# Fitting a nanobody to a DUF1330 domain

How does a binder cover greasy side chains without stranding the charged ones beside them? This site on a DUF1330 domain-containing protein from Alphaproteobacteria poses that problem, mixing leucines and prolines with arginines and aspartates across helices and loops.

Target sequence: MTALQPSPDQIAAFLKADMDEPVCMVNLLKFRAEAAYDAGTPEAAEGLTGQAAYARYGAGVSKVFKKIGAKPVYFAPVQRFMIGTGDWDAVALAWYPSRRVFLEMPQRDDYRAIHYHRDAGLLHQDLIETTPGAI

Starting nanobody: QVQLVESGGGLVQAGGSLRLSCAASGRLFGLIAMGWFRQAPGKEREFVAVVWAADGSTDYAHSVKGRFTISRDNAKNTVYLQMNSLKPEDTAVYYCAVLGYFGKSLLLLYWGQGTQVTVSS

The predicted pose of the binder on its target:
Amino acid sequence: MTALQPSPDQIAAFLKADMDEPVCMVNLLKFRAEAAYDAGTPEAAEGLTGQAAYARYGAGVSKVFKKIGAKPVYFAPVQRFMIGTGDWDAVALAWYPSRRVFLEMPQRDDYRAIHYHRDAGLLHQDLIETTPGAI
Amino acid sequence: QVQLVESGGGLVQAGGSLRLSCAASGRLFGLIAMGWFRQAPGKEREFVAVVWAADGSTDYAHSVKGRFTISRDNAKNTVYLQMNSLKPEDTAVYYCAVLGYFGKSLLLLYWGQGTQVTVSS
């Protein structure tokens, strides 16, 4: 099953949790082979890969992270599954000081301005909430 | 942008009732949910109640179940919170919240400015 956005049940469970507790979000990312920018965007004629488009989103969201106190924790390409199976291109971990900050990030004008790079680059993802660990 | 206007807060004696309203205005496509949170002095903001747009179903925090009722007027994009059998521990600022989609997958959560509810013993 592939997805780009949470289900109603997933949102409900998240909203019932303590909005002021920090979270670390684990992203399992599958990129488009070719970026899918809408016609009329500057990037539509650039011939970018999905990964390159997502990297532009990553650069933009890094600036937003500094303003809201969120932190990139880890980003790496998937090499192989040592146990289990899957079809993912990269793993990204991002720490947020609270669930509230995570939910409010998309309301920001500076985030909305760069979100289209994610839509262009990302084929689908799993987004997994975790409690921040000792690492 | 979506604007949320809350009303109905105030001072009430324990055992009393209040009804909160929250009207949403502006462009909101793909409405997912409308709900209420609260924050008591010195405490963290907590979930109170939600009504889901797709089927009208509701969920409540355990502490308010059976005493509070959330409802929605779909035509007016207005959510209500009927608060009965109020207790001093219900004293808080109550925030309206609206969750919806804009564009392909941009999930937005909007908050109201809050309305004070004070329950005296």

Residues are numbered sequentially along each chain, without an antibody numbering scheme. Every structure and outcome here comes from prediction, not from the lab. All mutations are in the nanobody, and each variant is compared with the baseline, the best design so far. The first baseline has no reliably modelled pose.

## L107F, L108P and Y110L

Do these CDR3 mutations favour predicted binding or disfavour it? They disfavour it. Neither design settles convincingly on the target, so contacts cannot say why. The starting design stays.

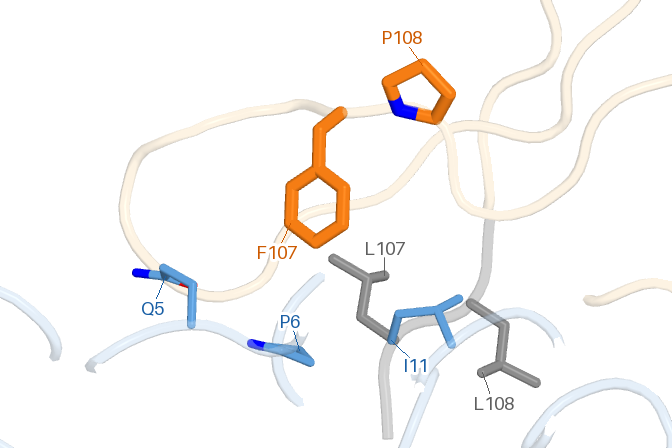
L107F and L108P near target Q5, P6 and I11, with the old binder laid onto the new pose, old side chains gray, new ones orange and target residues blue. Throughout, dashed lines are the polar contacts of just the one model drawn; the text counts only contacts that most of the models share.

## D59R, S105T and Y110N

Would these make the modelled binder worse or better? Worse. D59R reverses a CDR2 charge, but both poses are too uncertain to tie the loss to it. The baseline stands.

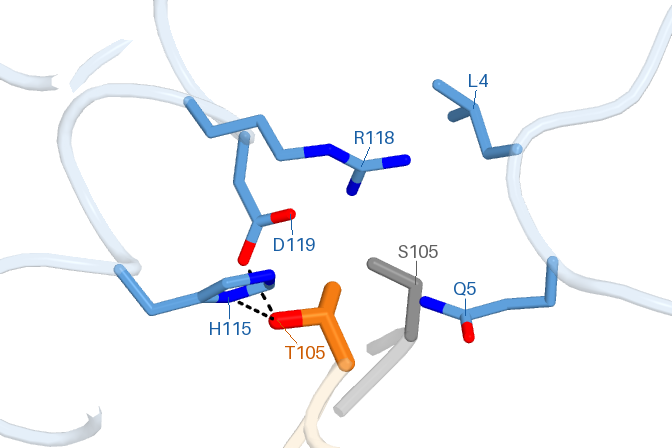
S105T with target L4, Q5, H115, R118 and D119.

## W52F, F102L and L106D

What is the predicted binding outcome here? A large improvement, and this variant becomes the baseline.

A credible pose appears. Binder F52 rests against target P8 and I11, while binder L102 nestles among target P106, Y111, R112 and H115. Binder D106 hydrogen-bonds to target Y111 and H115 and forms a salt bridge with target R118, which leucine cannot do. The mutations arrive together, so none takes sole credit.

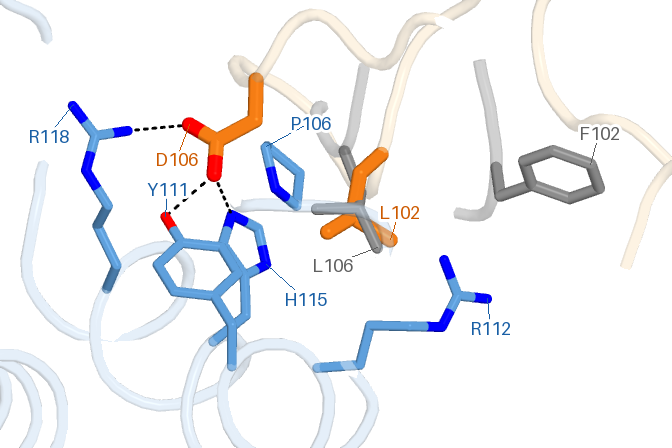
L106D and F102L with target P106, Y111, R112, H115 and R118.

## L109E

Does this mutation reduce predicted affinity? Yes, sharply, and it is dropped.

Binder L109 lies against target L103, pairs with it backbone to backbone, and hydrogen-bonds through its backbone to target Q107. With glutamate, the pose becomes unreliable. A charge probably sits badly against the target's leucine.

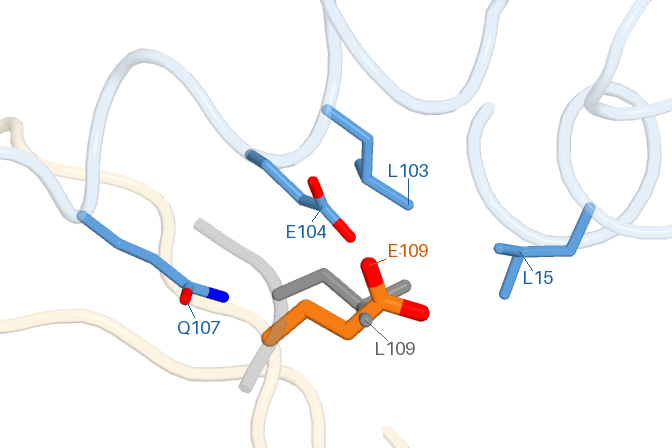
L109E with target L15, L103, E104 and Q107.

## F52L

Is this positive, negative or null for computed affinity? Strongly negative, most likely, so F52 stays.

The binder's ring covers target P8 and I11, and leucine leaves no dependable pose. Being hydrophobic seems insufficient here, since leucine lacks the broad, flat face that suits a proline.

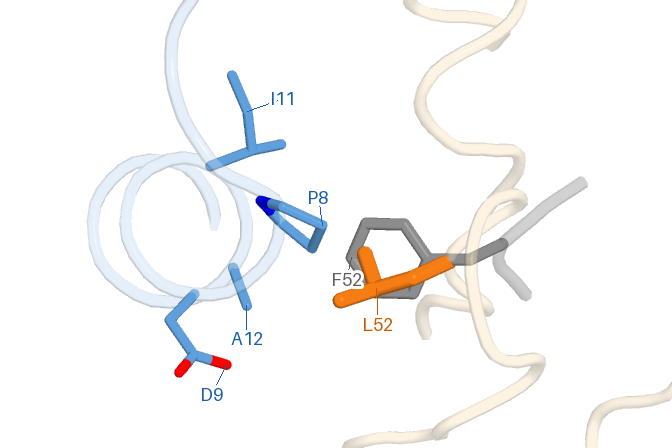
F52L with target P8, D9, I11 and A12.

## Y101Q, L108Y and L109Y

Do these favour modelled binding or disfavour it? They strongly disfavour it and are discarded.

In the baseline, binder Y101 hydrogen-bonds to target Q5 and leans on Q5 and P6. Binder L108 meets target P106 and Q107, and binder L109 meets target L103. The variant has no trustworthy pose. Losing a ring or crowding in new ones could each be responsible.

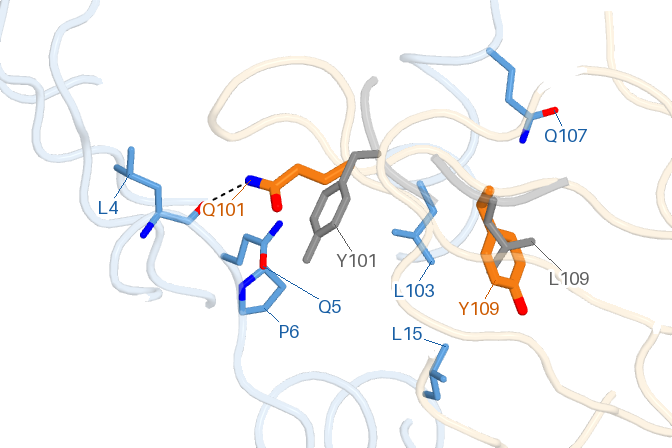
L109Y and Y101Q with target L4, Q5, P6, L15, L103 and Q107.

## G30S, K104R and L108M

Would the binder be expected to fare worse or better with these? Better, and all three are carried forward.

Binder position 30, in CDR1, makes no lasting contact either way, and binder M108 touches target P106 and Q107 as leucine does. Like the lysine, binder R104 lies against target D119 and near the like charge of target R32. Its backbone hydrogen bond moves from target D119 to Q5, while binder Y101 loses its own bond to Q5. The cause of the gain is not isolated.

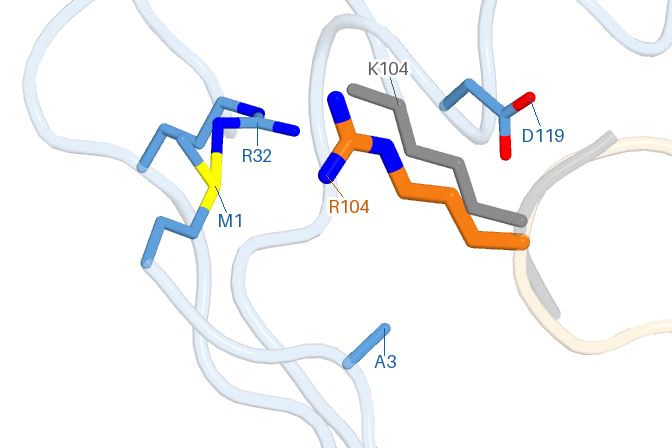
K104R with target M1, A3, R32 and D119.

## G100K

What does this do to predicted binding? It improves it, and K100 joins the baseline.

Neither residue keeps steady contact with the target. Elsewhere, binder R104 gains a salt bridge with target D119, and binder S105 loses a hydrogen bond to target R118. The effect looks indirect: replacing a flexible glycine may change how CDR3 sits.

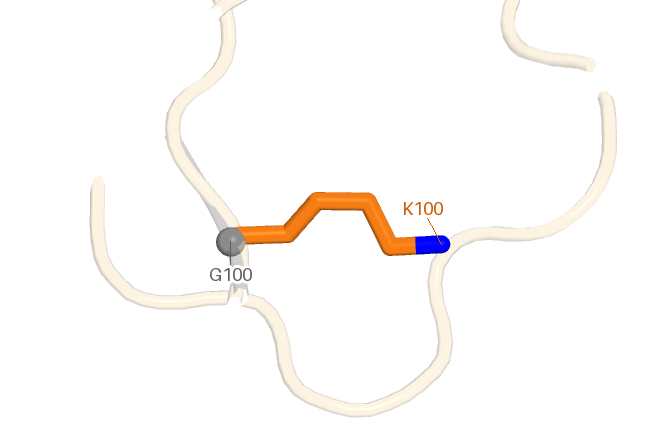
G100K, with no target residue close enough to draw.

## Y101L, D106G and M108H

Do these reduce modelled affinity? Yes, so the baseline is kept.

Binder L101 reaches target Q5 but no longer P6. Glycine at 106 gives up the polar bonds to target Y111, H115 and R118, while binder H108 still meets target P106 and Q107. Binder R104 also loses its salt bridge. New hydrogen bonds from binder R104 and S105 apparently fail to compensate.

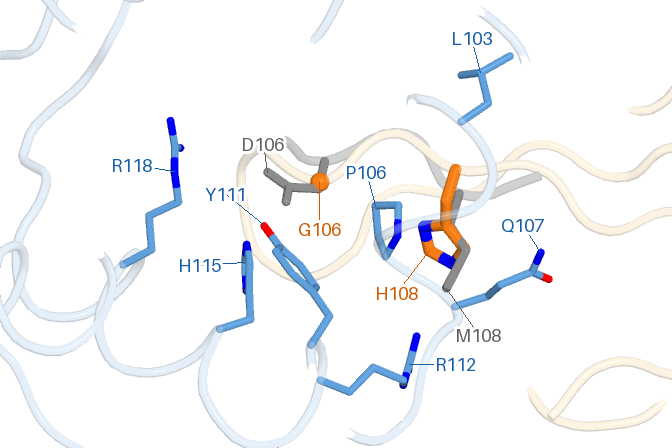
M108H and D106G with target L103, P106, Q107, Y111, R112, H115 and R118.

## L99Y, S105A and M108F

How do these rate for predicted affinity? Very negative, most likely, and none is kept.

In the baseline, binder L99 contacts target I11, binder M108 contacts target P106 and Q107, and binder S105 only grazes the surface. The variant cannot be placed with confidence, perhaps because the new rings are too bulky.

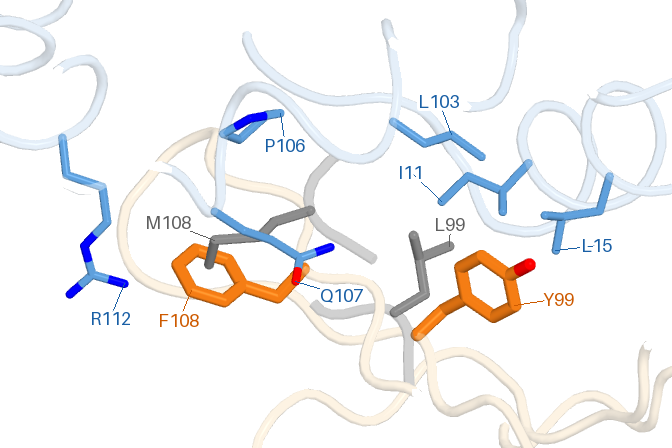
M108F and L99Y with target I11, L15, L103, P106, Q107 and R112.

## F52W, D106L and L107I

Is computed binding favoured or disfavoured by these? Heavily disfavoured, leaving the baseline unchanged.

Positions 52 and 106 revert to their starting residues, and the pose is again uncertain. The binder gives up the aspartate that bonds to target Y111, H115 and R118. Isoleucine's early branch may also spoil the fit that binder L107 has with target P6, I11 and L103.

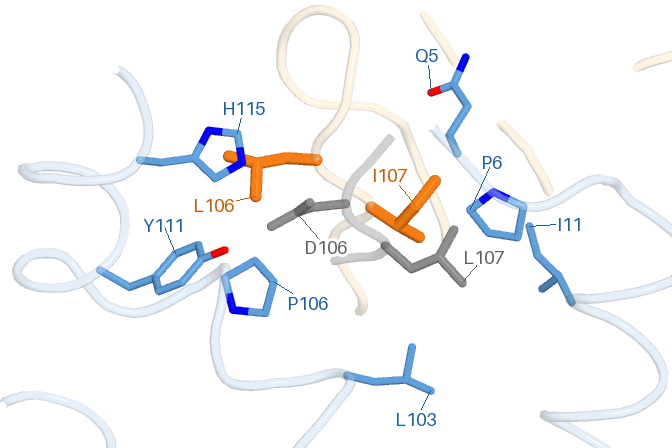
D106L and L107I with target Q5, P6, I11, L103, P106, Y111 and H115.

## F52D, D106T and Y110V

Would these make predicted binding worse or better? Worse, so they are set aside.

Binder D52 keeps target P8 but loses I11. Binder T106 still hydrogen-bonds to target H115, but not to Y111, and has no charge to pair with R118. Binder V110 keeps contact with target Q107. Binder I32 and V50 pick up target I11 and L15, which may cushion the loss, although binder R104's salt bridge also goes.

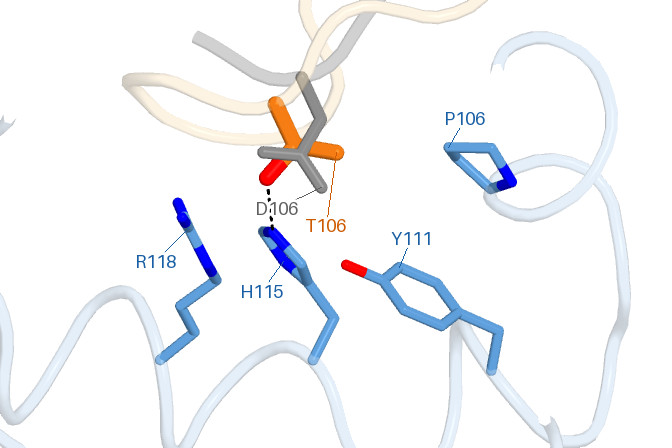
D106T with target P106, Y111, H115 and R118.

## L99F, Y101N and L107V

What binding outcome is modelled for these? A large reduction, and the baseline holds.

Binder F99 shifts from target I11 to L15 and L103. Binder N101 loses target P6, and the shorter V107 keeps P6 but loses target I11 and L103. Binder S105 gains hydrogen bonds, while binder R104 and D106 shed polar contacts. Thinner hydrophobic packing around target I11 plausibly contributes.

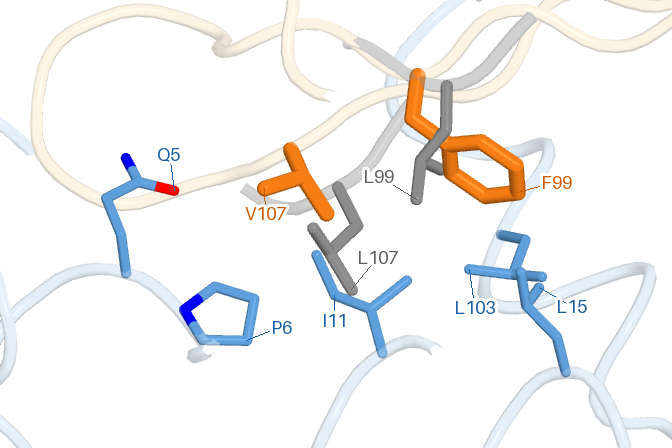
L107V and L99F with target Q5, P6, I11, L15 and L103.

## F52V, L102S and M108Y

Do these lower the expected affinity? Yes, greatly, and they are not retained.

No reliable pose remains. Valine removes the ring over target P8 and I11, and serine is probably too small to replace leucine among target P106, Y111, R112 and H115. Tyrosine adds bulk beside target Q107. Their separate effects are unknown.

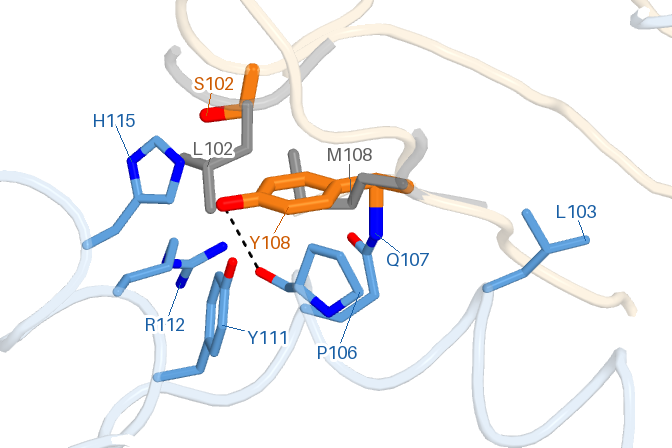
M108Y and L102S with target L103, P106, Q107, Y111, R112 and H115.

## M108H

Is this mutation alone positive, negative or null for predicted affinity? Strongly negative, most likely, so M108 stays.

Binder H108 gains a hydrogen bond to the backbone of target P106 but stops packing against Q107, and binder D59 loses its packing against target K16. A flexible, nonpolar chain may fit better. The contacts do not explain the size of the drop, which is milder when Y101L and D106G accompany it.

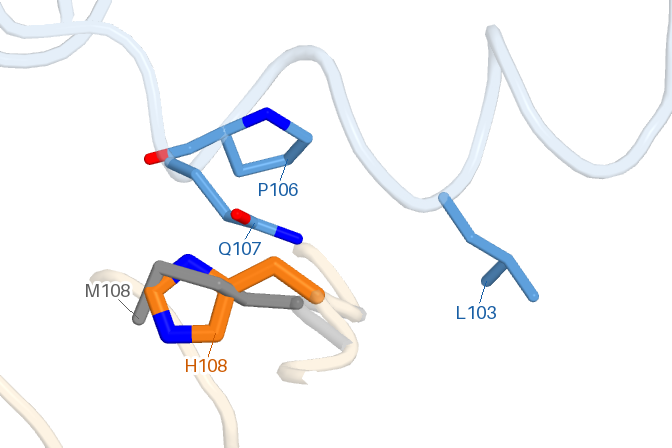
M108H with target L103, P106 and Q107.

## Y101F, G103S and L107F

Do these favour predicted binding or disfavour it? They disfavour it and go no further.

Binder F101 keeps target Q5 and P6, and binder S103 adds a hydrogen bond to target D119, which glycine only brushes. Binder F107 trades target I11 for target F102. The salt bridges from binder R104 and D106 disappear, which may outweigh the new contacts.

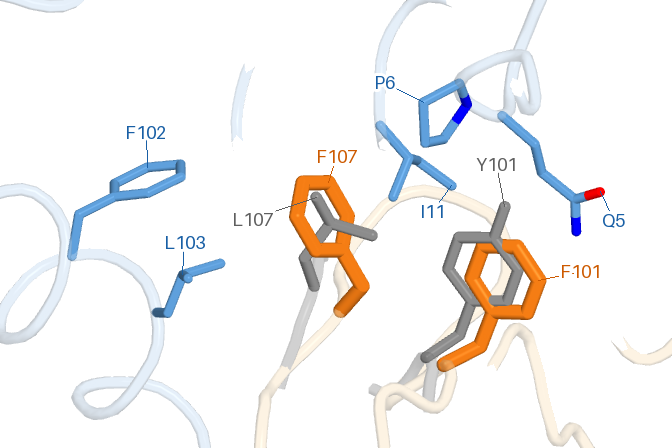
L107F and Y101F with target Q5, P6, I11, F102 and L103.

## D59Y, R104I and D106A

Would the modelled binder be worse or better with these? Worse, and the baseline remains.

Binder Y59 exchanges a salt bridge with target K16 for a hydrogen bond to target D9. Binder I104 escapes the like charge of target R32, but loses the salt bridge with D119 and the bonds to the backbone of target L122 and L123. Binder A106 hardly reaches target Y111 and H115. The lost charge pairs are a likely cost.

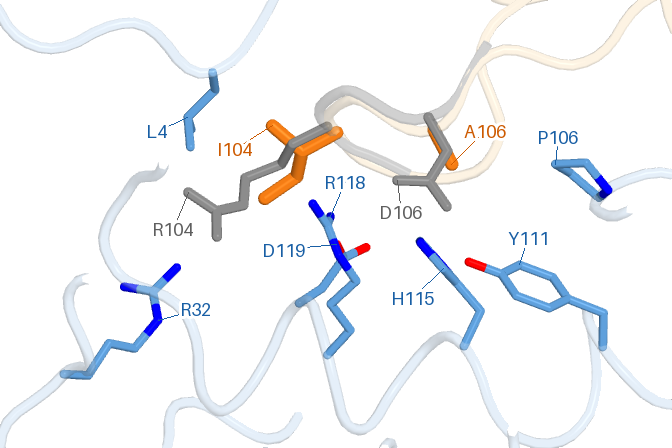
R104I and D106A with target L4, R32, P106, Y111, H115, R118 and D119.

## S105T, D106L and M108L

What is the computed binding outcome of these? A large reduction, so none is adopted.

Binder T105 now touches target L4, and binder L108 keeps methionine's partners. Binder L106 lies against target Y111 and H115 but cannot hydrogen-bond to them or pair with R118. Binder R104's salt bridge goes too. Packing seems a poor substitute for these polar bonds.

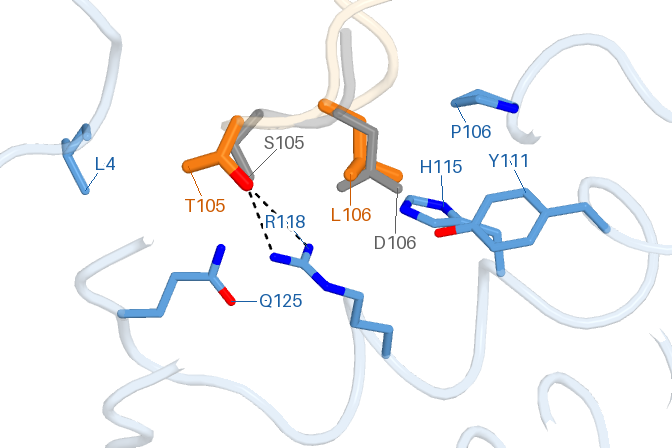
D106L and S105T with target L4, P106, Y111, H115, R118 and Q125.

## What this target wants from a binder

The best design carries G30S, W52F, G100K, F102L, K104R, L106D and L108M. It has a confident modelled interface and is predicted to bind far better than the start.

Final nanobody: QVQLVESGGGLVQAGGSLRLSCAASGRLFSLIAMGWFRQAPGKEREFVAVVFAADGSTDYAHSVKGRFTISRDNAKNTVYLQMNSLKPEDTAVYYCAVLKYLGRSDLMLYWGQGTQVTVSS

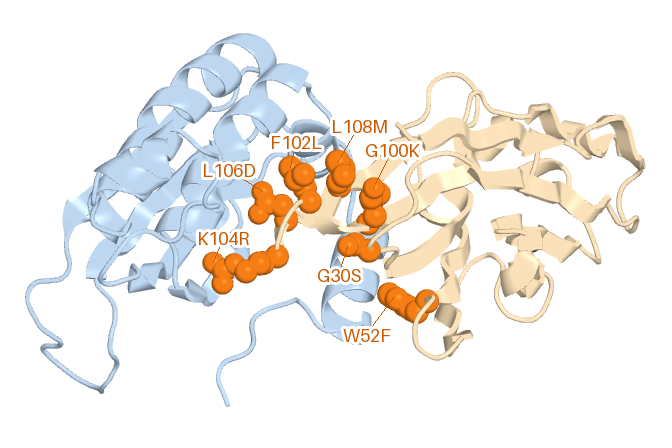
The whole final complex, with the target pale blue, the binder pale orange and side chains that differ from the start as orange spheres.

The predictions favour a hydrophobic patch with polar anchors beside it. Single mutations support the binder's F52 over target P8 and I11, L109 against target L103, M108 beside target P106 and Q107, and K100, which seems to act indirectly.

Grouped mutations suggest keeping binder L99 and L107 on target I11, Y101 on target P6, and L102 by target Y111. They also favour an acid at binder position 106 for target Y111, H115 and R118, and arginine at 104 for target D119. Binder D59 pairs with target K16, and the unmutated framework residues F37 and F47 cover target L15.

The predictions argue against a charge at 109, a smaller side chain at 52, a ring at 108 and losing the acid at 106. An extra hydrogen bond does not appear to repay lost packing or broken salt bridges.